Replacing side chains on a minibinder for a Crp/Fnr family regulator

An arginine stands at one edge of a largely nonpolar patch on the target, a Crp/Fnr family transcriptional regulator from Coriobacteriia. An 85-residue helical minibinder was modelled against this patch. All structures and binding effects described here were computed, so however plausible they seem, none was measured.

Target sequence: MEHHLPLIGRSPLFANIDAADLAPMLQCLGARKRTFPKGSYLFRVGDRTTAMGIMLEGSVRLEKEDYWGNRSILASFGPGQSFAEVYACEPDLAFDINVVAAEDATVLFLDIGRVTTMCPSSCAFHARLIRNLLGIVAKRTHALTRKIEHTTKRTTRAKLLSYLSDQAEAAHASRFVIPFDRQELADYLSVDRSAMCAELSRMKRDGLIDYNRNQFEIVRRSAL

Starting binder: GSSEEEYKEIIEEAEESGLDRLLLYVLLSFEKILLGSSPKVIEKSIKWAKKNLSPKEFKDYKKIFFRFVRFFGLDEDDFEDAFEQ

Computed backbone of the complex, before any changes:
Amino acid sequence: MEHHLPLIGRSPLFANIDAADLAPMLQCLGARKRTFPKGSYLFRVGDRTTAMGIMLEGSVRLEKEDYWGNRSILASFGPGQSFAEVYACEPDLAFDINVVAAEDATVLFLDIGRVTTMCPSSCAFHARLIRNLLGIVAKRTHALTRKIEHTTKRTTRAKLLSYLSDQAEAAHASRFVIPFDRQELADYLSVDRSAMCAELSRMKRDGLIDYNRNQFEIVRRSAL
Amino acid sequence: GSSEEEYKEIIEEAEESGLDRLLLYVLLSFEKILLGSSPKVIEKSIKWAKKNLSPKEFKDYKKIFFRFVRFFGLDEDDFEDAFEQ
């Protein structure tokens, strides 16, 4: 536990928390560390939990399997990121997705559901945890909304332009780094990787963008 | 653009009114909707809120909930029955 305290303290759930308060808060949340070998399941469809996870080492991913057995990766989480708060905060909600260790993983589990289950609490940390959890959920909900807006465009070029525009706005710059490799970007936009890479090449030839690996530049903008 | 500003305004208004907890519960429901959860899951979330919130809190919860229904362009009729049960 002490080895990971700096990472835990920097996580959004513990924002604006004095170092002296961290250990008592972790005890209040029933904090426990667990390890998962690559490929093992943290949660399966049908499971229930009162605990959310914070990644300490490695990564996990959310996977959904459709009726025909096709898998899709919905999200991936690395050190400092949290997951499963939706299921932890809703006592009657069973997982409708799988959570799988994408590599050997160490996870901190926190009984956040018992703190947030709409029951008044007088503990000194309750209001702060609610505020911080709200920030996490609001940010994630907003990101999901932006993803939906990108994926509803008709063409691969329109999807890419919409995504890159948002990244430029977030960076306040025409040159920025995106958090995806090519396969991840294609999965995020729900397009074929080969088709997307061909379109990126065409956009570069057309003078709209430049790129190197995951660094992008918007070269030609609309008259805005 | 304008949708991001509207989103932030809803969040800020609820926070300034001391409704952080209710806003959290509403946003958890919309996260489930945006991830593709079935309407029955959302109905269960509303039933749970009705059972566990005071009448005053549930009134505020409902107001916030429908503000996000409109923000996300969803049909209010799809959720009215769940609130009436």
């Amino acid at each position: 536990m002490e080895h990971h305290l700096p990472l835990i303290g920097r996580s959004p759930l513990f924002a604006n928390i004095d170092a002296a308060d961290l250990a008592p808060m972790l005890q209040c949340l029933g904090a426990r560390k667990r390890t998962f070998p690559k490929g093992s399941y943290l949660f399966r469809v049908g499971d229930r939990t009162t605990a959310m996870g914070i990644m300490l080492e490695g990564s996990v991913r959310l996977e959904k399997e459709d009726y025909w057995g096709n898998r899709s990766i919905l999200a991936s989480f690395g050190p400092g990121q949290s997951f499963a708060e939706v299921y932890a905060c809703e006592p009657d909600l069973a997982f409708d997705i799988n959570v799988v260790a994408a590599e050997d993983a160490t996870v901190l589990f926190l009984d956040i559901g018992r703190v947030t289950t709409m029951c008044p609490s007088s503990c000194a940390f309750h209001a702060r945890l609610i505020r911080n959890l709200l920030g996490i959920v609001a940010k994630r909900t907003h990101a999901l909304t932006r993803k939906i807006e990108h994926t509803t465009k008709r063409t691969t070029r329109a999807k890419l332009l919409s995504y890159l525009s948002d990244q430029a706005e977030a960076a306040h710059a025409s040159r920025f780094v995106i958090p995806f490799d090519r396969q991840e970007l294609a999965d995020y936009l729900s397009v074929d990787r080969s088709a997307m890479c061909a379109e990126l090449s065409r956009m570069k030839r057309d003078g709209l963008i430049d790129y190197n690996r995951n660094q992008f530049e918007i070269v030609r903008r609309s008259a805005l | 653009g304008s949708s991001e500003e509207e989103y932030k305004e809803i969040i800020e208004e609820a926070e300034e009114s001391g409704l952080d907890r209710l806003l959290l519960y509403v946003l958890l429901s919309f996260e489930k909707i945006l991830l593709g959860s079935s309407p029955k899951v959302i109905e269960k979330s509303i039933k749970w809120a009705k059972k566990n919130l005071s009448p005053k809190e549930f009134k505020d919860y409902k107001k916030i909930f429908f503000r996000f229904v409109r923000f996300f362009g969803l049909d209010e009729d799809d959720f009215e029955d769940a609130f009436e049960q």

That arginine, target R131, formed salt bridges with binder E15 and D20. The binder's second helix lay along the target helix carrying L134, V137, A138 and L144, and also reached target V86 and C89. At each step, a script made replacements in the template, meaning the best design so far. Replaced residues always belong to the binder, and their contact partners to the target.

Step 1. E4→T and E31→Q removed two negative charges. E4 had rested against target H142, while E31 lay against V86 and R140, close to the like charge of E85. Predicted binding was stronger, and this design became the template. T4 formed a hydrogen bond with H142, and Q31 formed one with T141. The new bonds and relief from repulsion may both have helped, though neither replacement was tested alone.

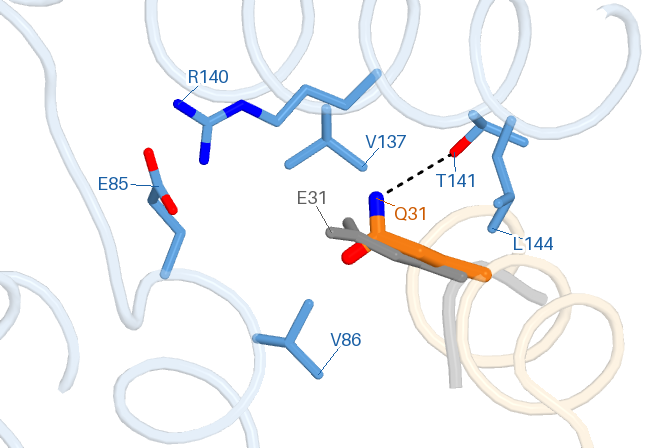
E31→Q near target E85, R140 and T141, with the old side chain gray, the new one orange and target residues blue. These views use one predicted model apiece and draw its polar contacts as dashes; the text counts only contacts that most of the models share.

Step 2. I11→A, L28→F and K32→P came next. I11 had only grazed target A138, L28 sat against V86, C89 and V137, and K32 touched V86 and L93 while pairing with E90. The calculation strongly disfavored the variant and could not place it reliably. Proline tends to break helices, and phenylalanine may have crowded its neighbors.

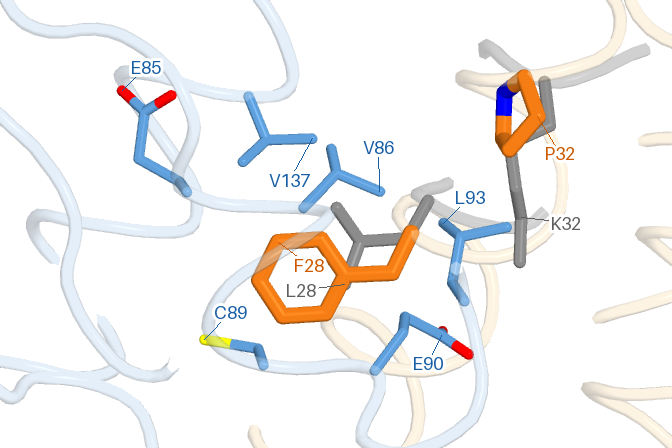
L28→F and K32→P with target V86, C89, E90 and V137.

Step 3. I11→D, D20→S and L35→R altered the light touch on target A138, a salt bridge to R131 and a contact with L144, respectively. Predicted binding was much weaker. No dependable complex emerged to explain why, but putting charges in place of two nonpolar side chains could have been costly.

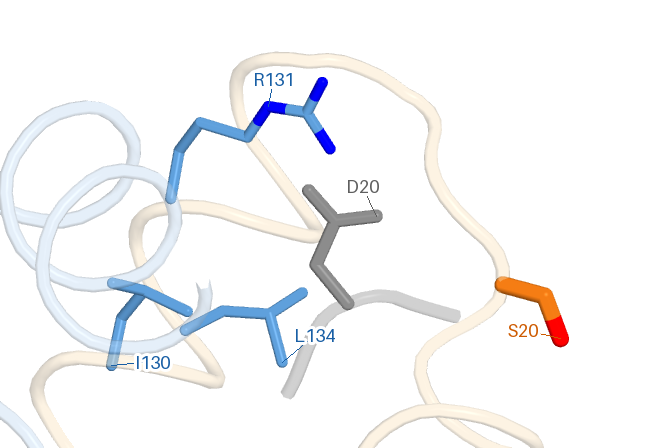
D20→S, laid onto the template's pose, near target R131 and L134.

Step 4. L27→I, L28→M and L34→V exchanged leucines for other nonpolar residues. L27 had touched target A138, L28 had touched V86, C89 and V137, and L34 had met L144 and I148. The modelled interaction stayed about the same, so the template was kept. M28 retained the leucine's partners, I27 added L134 and V137, and V34 traded I148 for T145. Similar chemistry apparently preserved the fit, although binder Y7 lost a hydrogen bond and D20 its salt bridge.

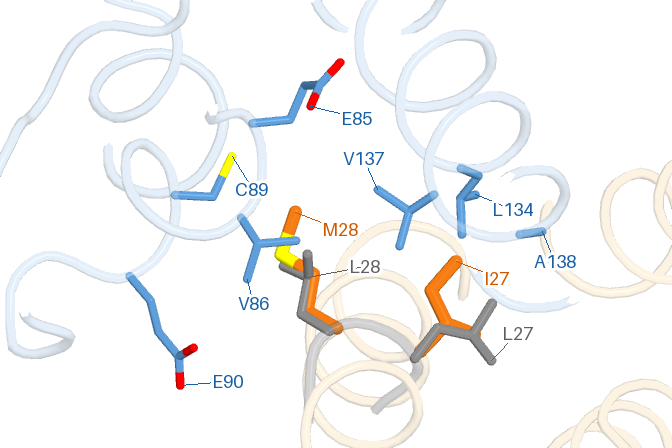
L28→M and L27→I with target V86, C89, L134, V137 and A138.

Step 5. E15→L was paired with the reversal Q31→E. E15 had touched target L134 and bridged to R131, and Q31 had bonded to T141. The calculation showed no clear preference, and the template stood. L15 leaned on R131, while E31 now formed a salt bridge with R140. One ion pair may have offset the loss of another, which cautions against crediting glutamine alone for step 1.

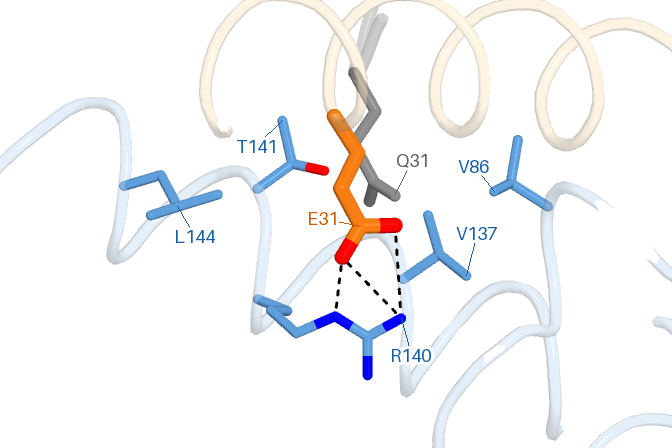
Q31→E beside target R140 and T141.

Step 6. G1→V, L27→Y and L28→Y enlarged three side chains. The backbone of G1 had bonded to target E169, L27 touched A138, and L28 lay among V86, C89 and V137. This combination was expected to reduce affinity sharply, and its placement was uncertain. Two adjacent tyrosines may have brought too much bulk and polarity to the nonpolar patch.

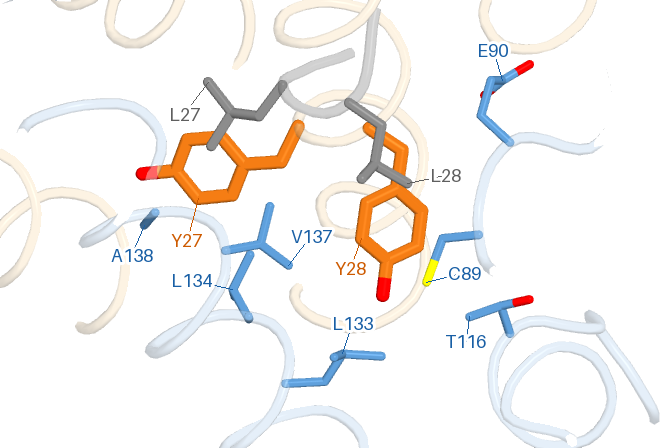
L28→Y and L27→Y near target C89, L134, V137 and A138.

Step 7. L27→F and W48→H changed residues that had touched target A138 and P91, respectively. Predicted binding was essentially unchanged, and neither was adopted. F27 spread over L134, A138 and T141, and H48 bonded to the backbone of C89, while binder Y7 switched its hydrogen bond from A138 to T145. Position 27 evidently had room for a ring.

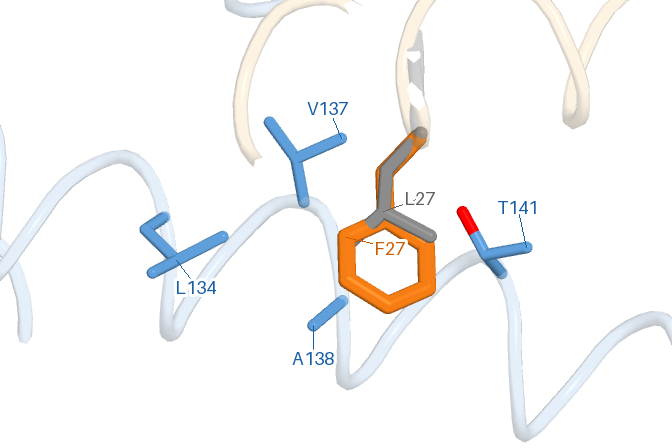
L27→F against target L134, A138 and T141.

Step 8. L24→W and L35→N replaced one leucine lying against target L133, L134 and V137 and another touching L144. The modelled interaction got far weaker, with no trustworthy binding geometry. Tryptophan may have been too large for its space, or asparagine too polar to cover L144.

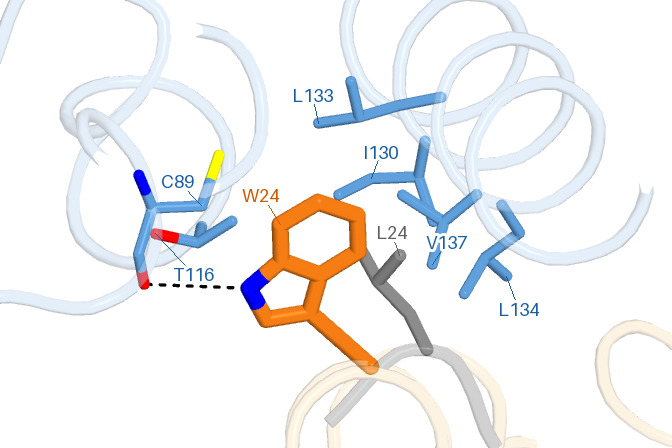
L24→W among target L133, L134 and V137.

Step 9. K32→H and W48→V concerned the lysine paired with target E90 and the tryptophan touching P91. Little change in affinity was expected, so the template remained. H32 hydrogen-bonded to E90 and touched V86, Y87 and L93, while V48 also met E90. A hydrogen bond seemed able to stand in for the salt bridge.

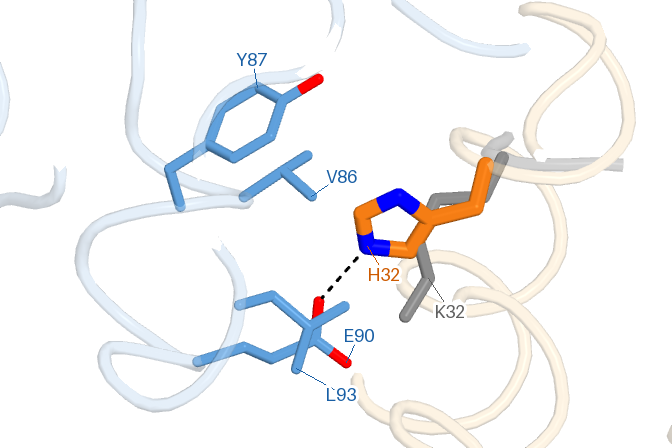
K32→H with target V86, Y87, E90 and L93.

Step 10. E12→R, E15→I and L19→Q were made together. Of the old residues, only E15 had steady contacts, touching target L134 and pairing with R131. The calculation favored this design, and all three were carried forward. I15 rested on L134, while R12 and Q19 stayed clear of the target. Isoleucine may suit that leucine neighbor, but the contacts do not explain the gain well, and the other two replacements could have acted indirectly.

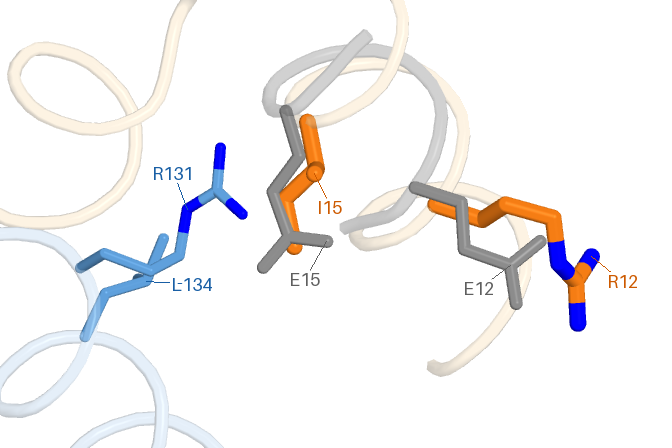
E15→I and E12→R, shown with target R131 and L134.

Step 11. V41→Y and W48→Y put two tyrosines on the binder's third helix. V41 had touched target L93, and W48 had only brushed T117 in this template. Predicted binding held level, and the pair was set aside. Y41 kept L93 and bonded to the backbone of A94, while Y48 lay along E90, P91 and D92. Added contacts on this loop thus brought no net benefit here.

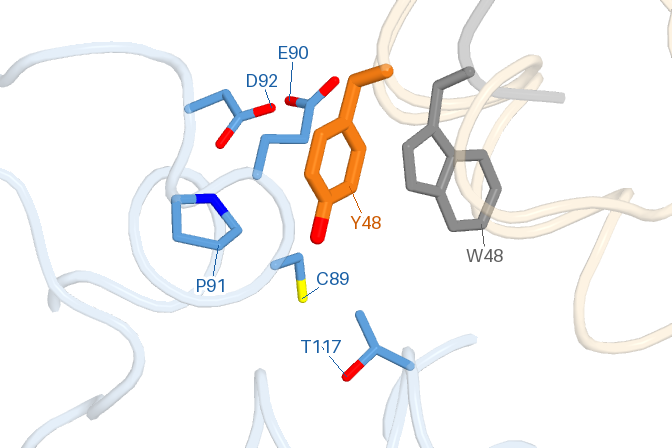
W48→Y beside target E90, P91 and D92.

Step 12. D20→K, L24→F and L27→K changed the aspartate paired with target R131, the leucine against L133, L134 and V137, and the leucine over A138. The variant was heavily disfavored by the calculation, which found no convincing way to seat it. Plausible causes included repulsion between K20 and R131, crowding by F24 and a charge on nonpolar surface at position 27.

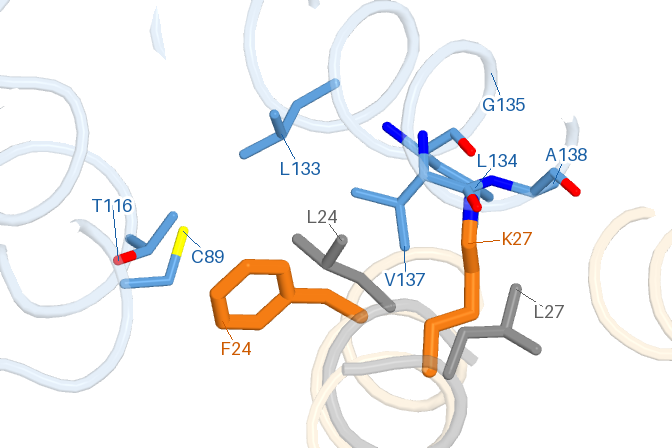
L24→F and L27→K, laid onto the template's pose, near target L133, L134, V137 and A138.

Step 13. Y7→V, I15→L and L28→F followed. Y7 had bonded to the backbone of target A138 and touched T141 and H142, I15 lay on L134, and L28 met V86, C89 and V137. Predicted binding became far weaker. V7 lost the hydrogen bond and scarcely reached the target, whereas L15 added R131 and F28 kept the leucine's partners. Losing the tyrosine was a likely cost, though a ring at 28 had also featured in steps 2 and 6.

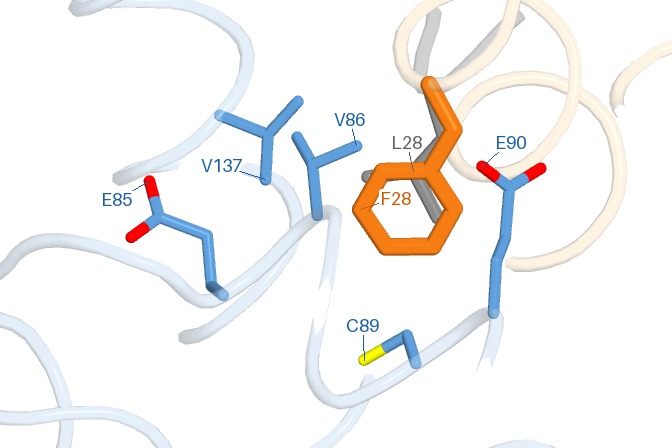
L28→F against target V86, C89 and V137.

Step 14. Y7→F, L27→V and L28→Y removed the hydroxyl from the tyrosine bonded to target A138, shortened the leucine over A138 and enlarged the one among V86, C89 and V137. A large reduction in affinity was expected, and the modelled complex was unreliable. Every variant with an aromatic residue at 28 had fared badly, suggesting limited room, although each carried other replacements.

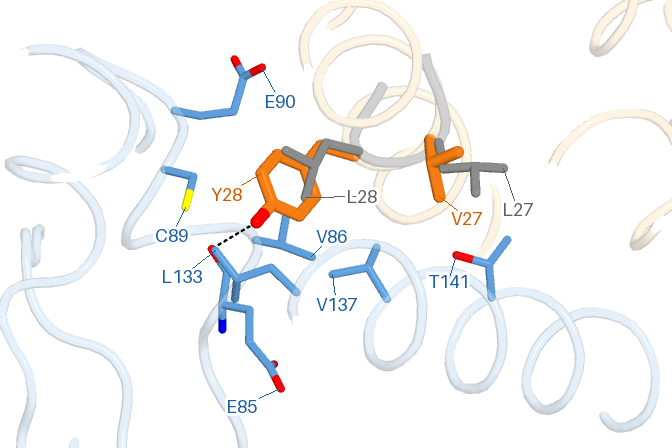
L28→Y and L27→V near target V86, C89, V137 and T141.

Step 15. L24→V shortened the residue against target L133, L134 and V137, and L34→Y enlarged the one against L144 and I148. The modelled interaction got weaker. Y34 kept its partners and added T145, but V24 no longer reached V137, and binder Q31 lost its hydrogen bond to that residue's backbone. Valine was probably too short to fill the space.

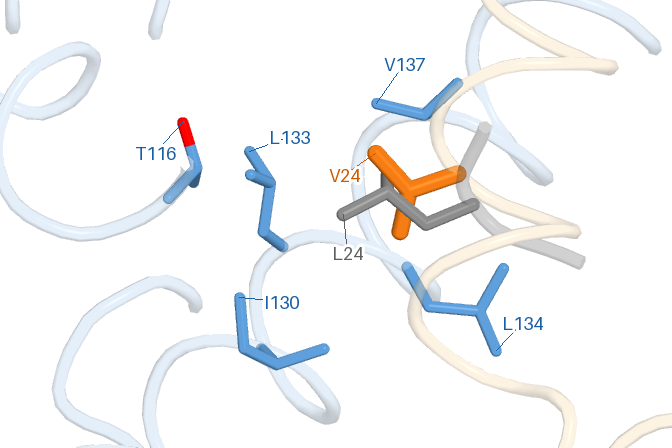
L24→V with target L133, L134 and V137.

Step 16. L28→I was combined with V41→Y. L28 had touched target V86, C89 and V137, and V41 had touched L93. The pair was expected to enhance affinity, and it entered the template. I28 kept the same partners, Y41 added D96 and a hydrogen bond to the backbone of A94, and binder K32 gained one to the backbone of V86. Since Y41 had brought no gain alongside Y48 in step 11, isoleucine's shape may have mattered, or the combination.

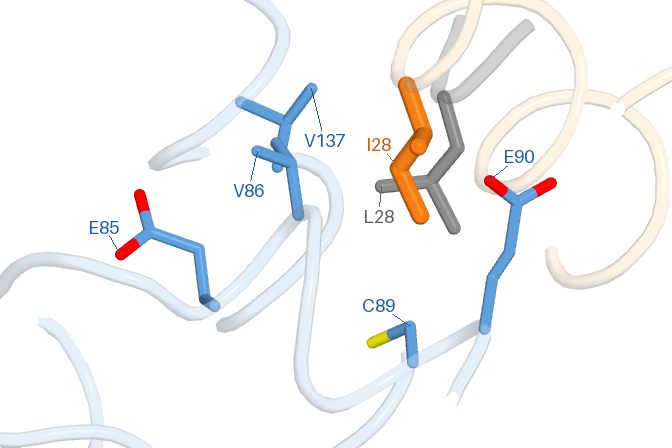
L28→I against target V86, C89 and V137.

Step 17. D20→I and W48→Y replaced the aspartate paired with target R131 and the tryptophan now lying along C89, E90, D92 and L93. The calculation neither favored nor disfavored them, leaving the template in place. I20 rested against R131 and L134, and Y48 traded C89 for P91. Nonpolar contact apparently compensated for the lost salt bridge.

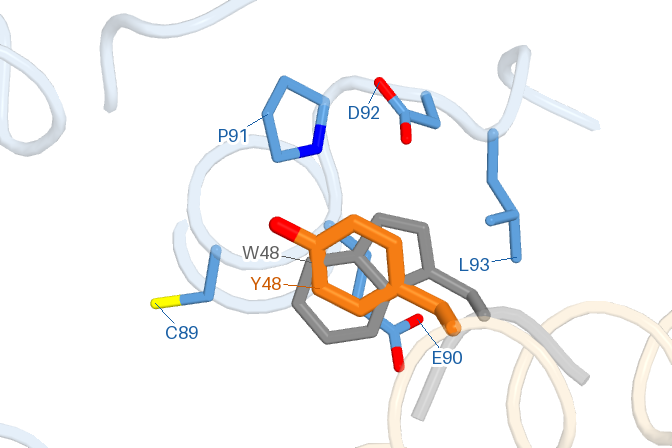
W48→Y along target E90, P91, D92 and L93.

Step 18. L24→I and L27→I changed side-chain branching without changing size. L24 had touched target I130, L133, L134 and V137, and L27 had touched A138. Predicted binding was much weaker. I27 added V137 and T141, but I24 lost I130 and V137. Binder I28 also lost V137, and Q31 and K32 lost hydrogen bonds to the target backbone. Because I27 had been tolerated in step 4, position 24 was the likelier cause, with early branching perhaps unsettling the helix's fit.

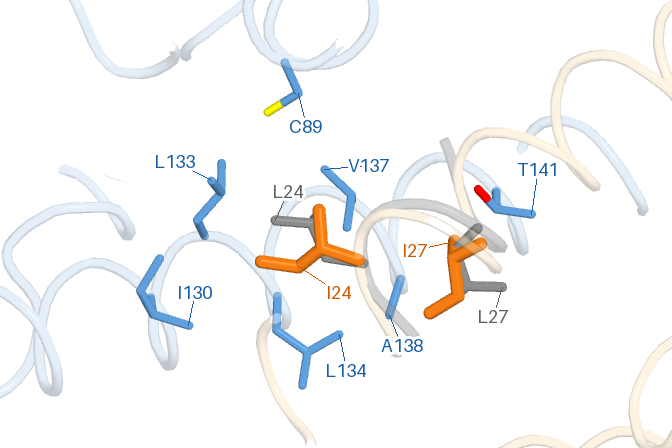
L24→I and L27→I with target I130, L133, L134, V137 and A138.

The best design was the template from step 16, carrying E4→T, E12→R, E15→I, L19→Q, L28→I, E31→Q and V41→Y. Its predicted binding was far stronger than that of the starting binder, and its interface was modelled with confidence.

Final binder: GSSTEEYKEIIREAIESGQDRLLLYVLISFQKILLGSSPKYIEKSIKWAKKNLSPKEFKDYKKIFFRFVRFFGLDEDDFEDAFEQ

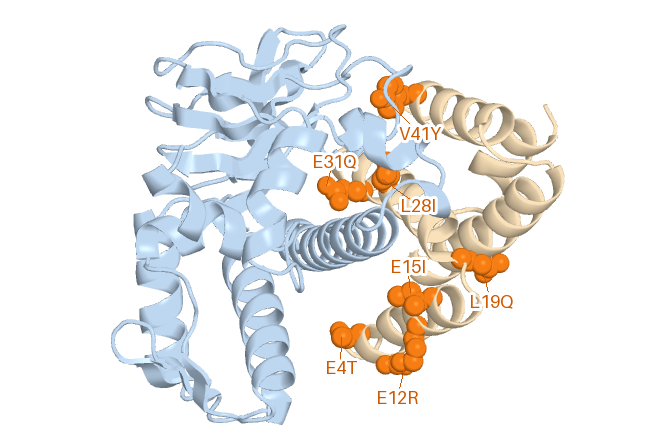
The final complex, with the target pale blue, the binder pale orange and side chains that differ from the start as orange spheres.

The predictions favored a closely fitted aliphatic center, with leucine at binder position 24 against target I130, L133, L134 and V137, and isoleucine at 28 against V86, C89 and V137. Leucine or methionine also served at 28. Designs with a ring at either position, or valine or isoleucine at 24, were all disfavored. Position 27 accepted leucine, isoleucine or phenylalanine over target A138. Binder L34 and L35 covered target L144, and polar residues at 35 appeared only in poor variants.

Around this center, the predictions favored hydrogen-bonding side chains: binder T4 to target H142, Y7 to the backbone of A138, Q31 to V137 and T141, K32 to V86 and E90, and Y41 to the backbone of A94. Position 48 was permissive, and individual salt bridges seemed replaceable, even those to target R131. The changes to avoid, on these predictions, were reshaping position 24, adding a ring at 28, giving up Y7, and putting proline or new charges into the nonpolar face of the second helix.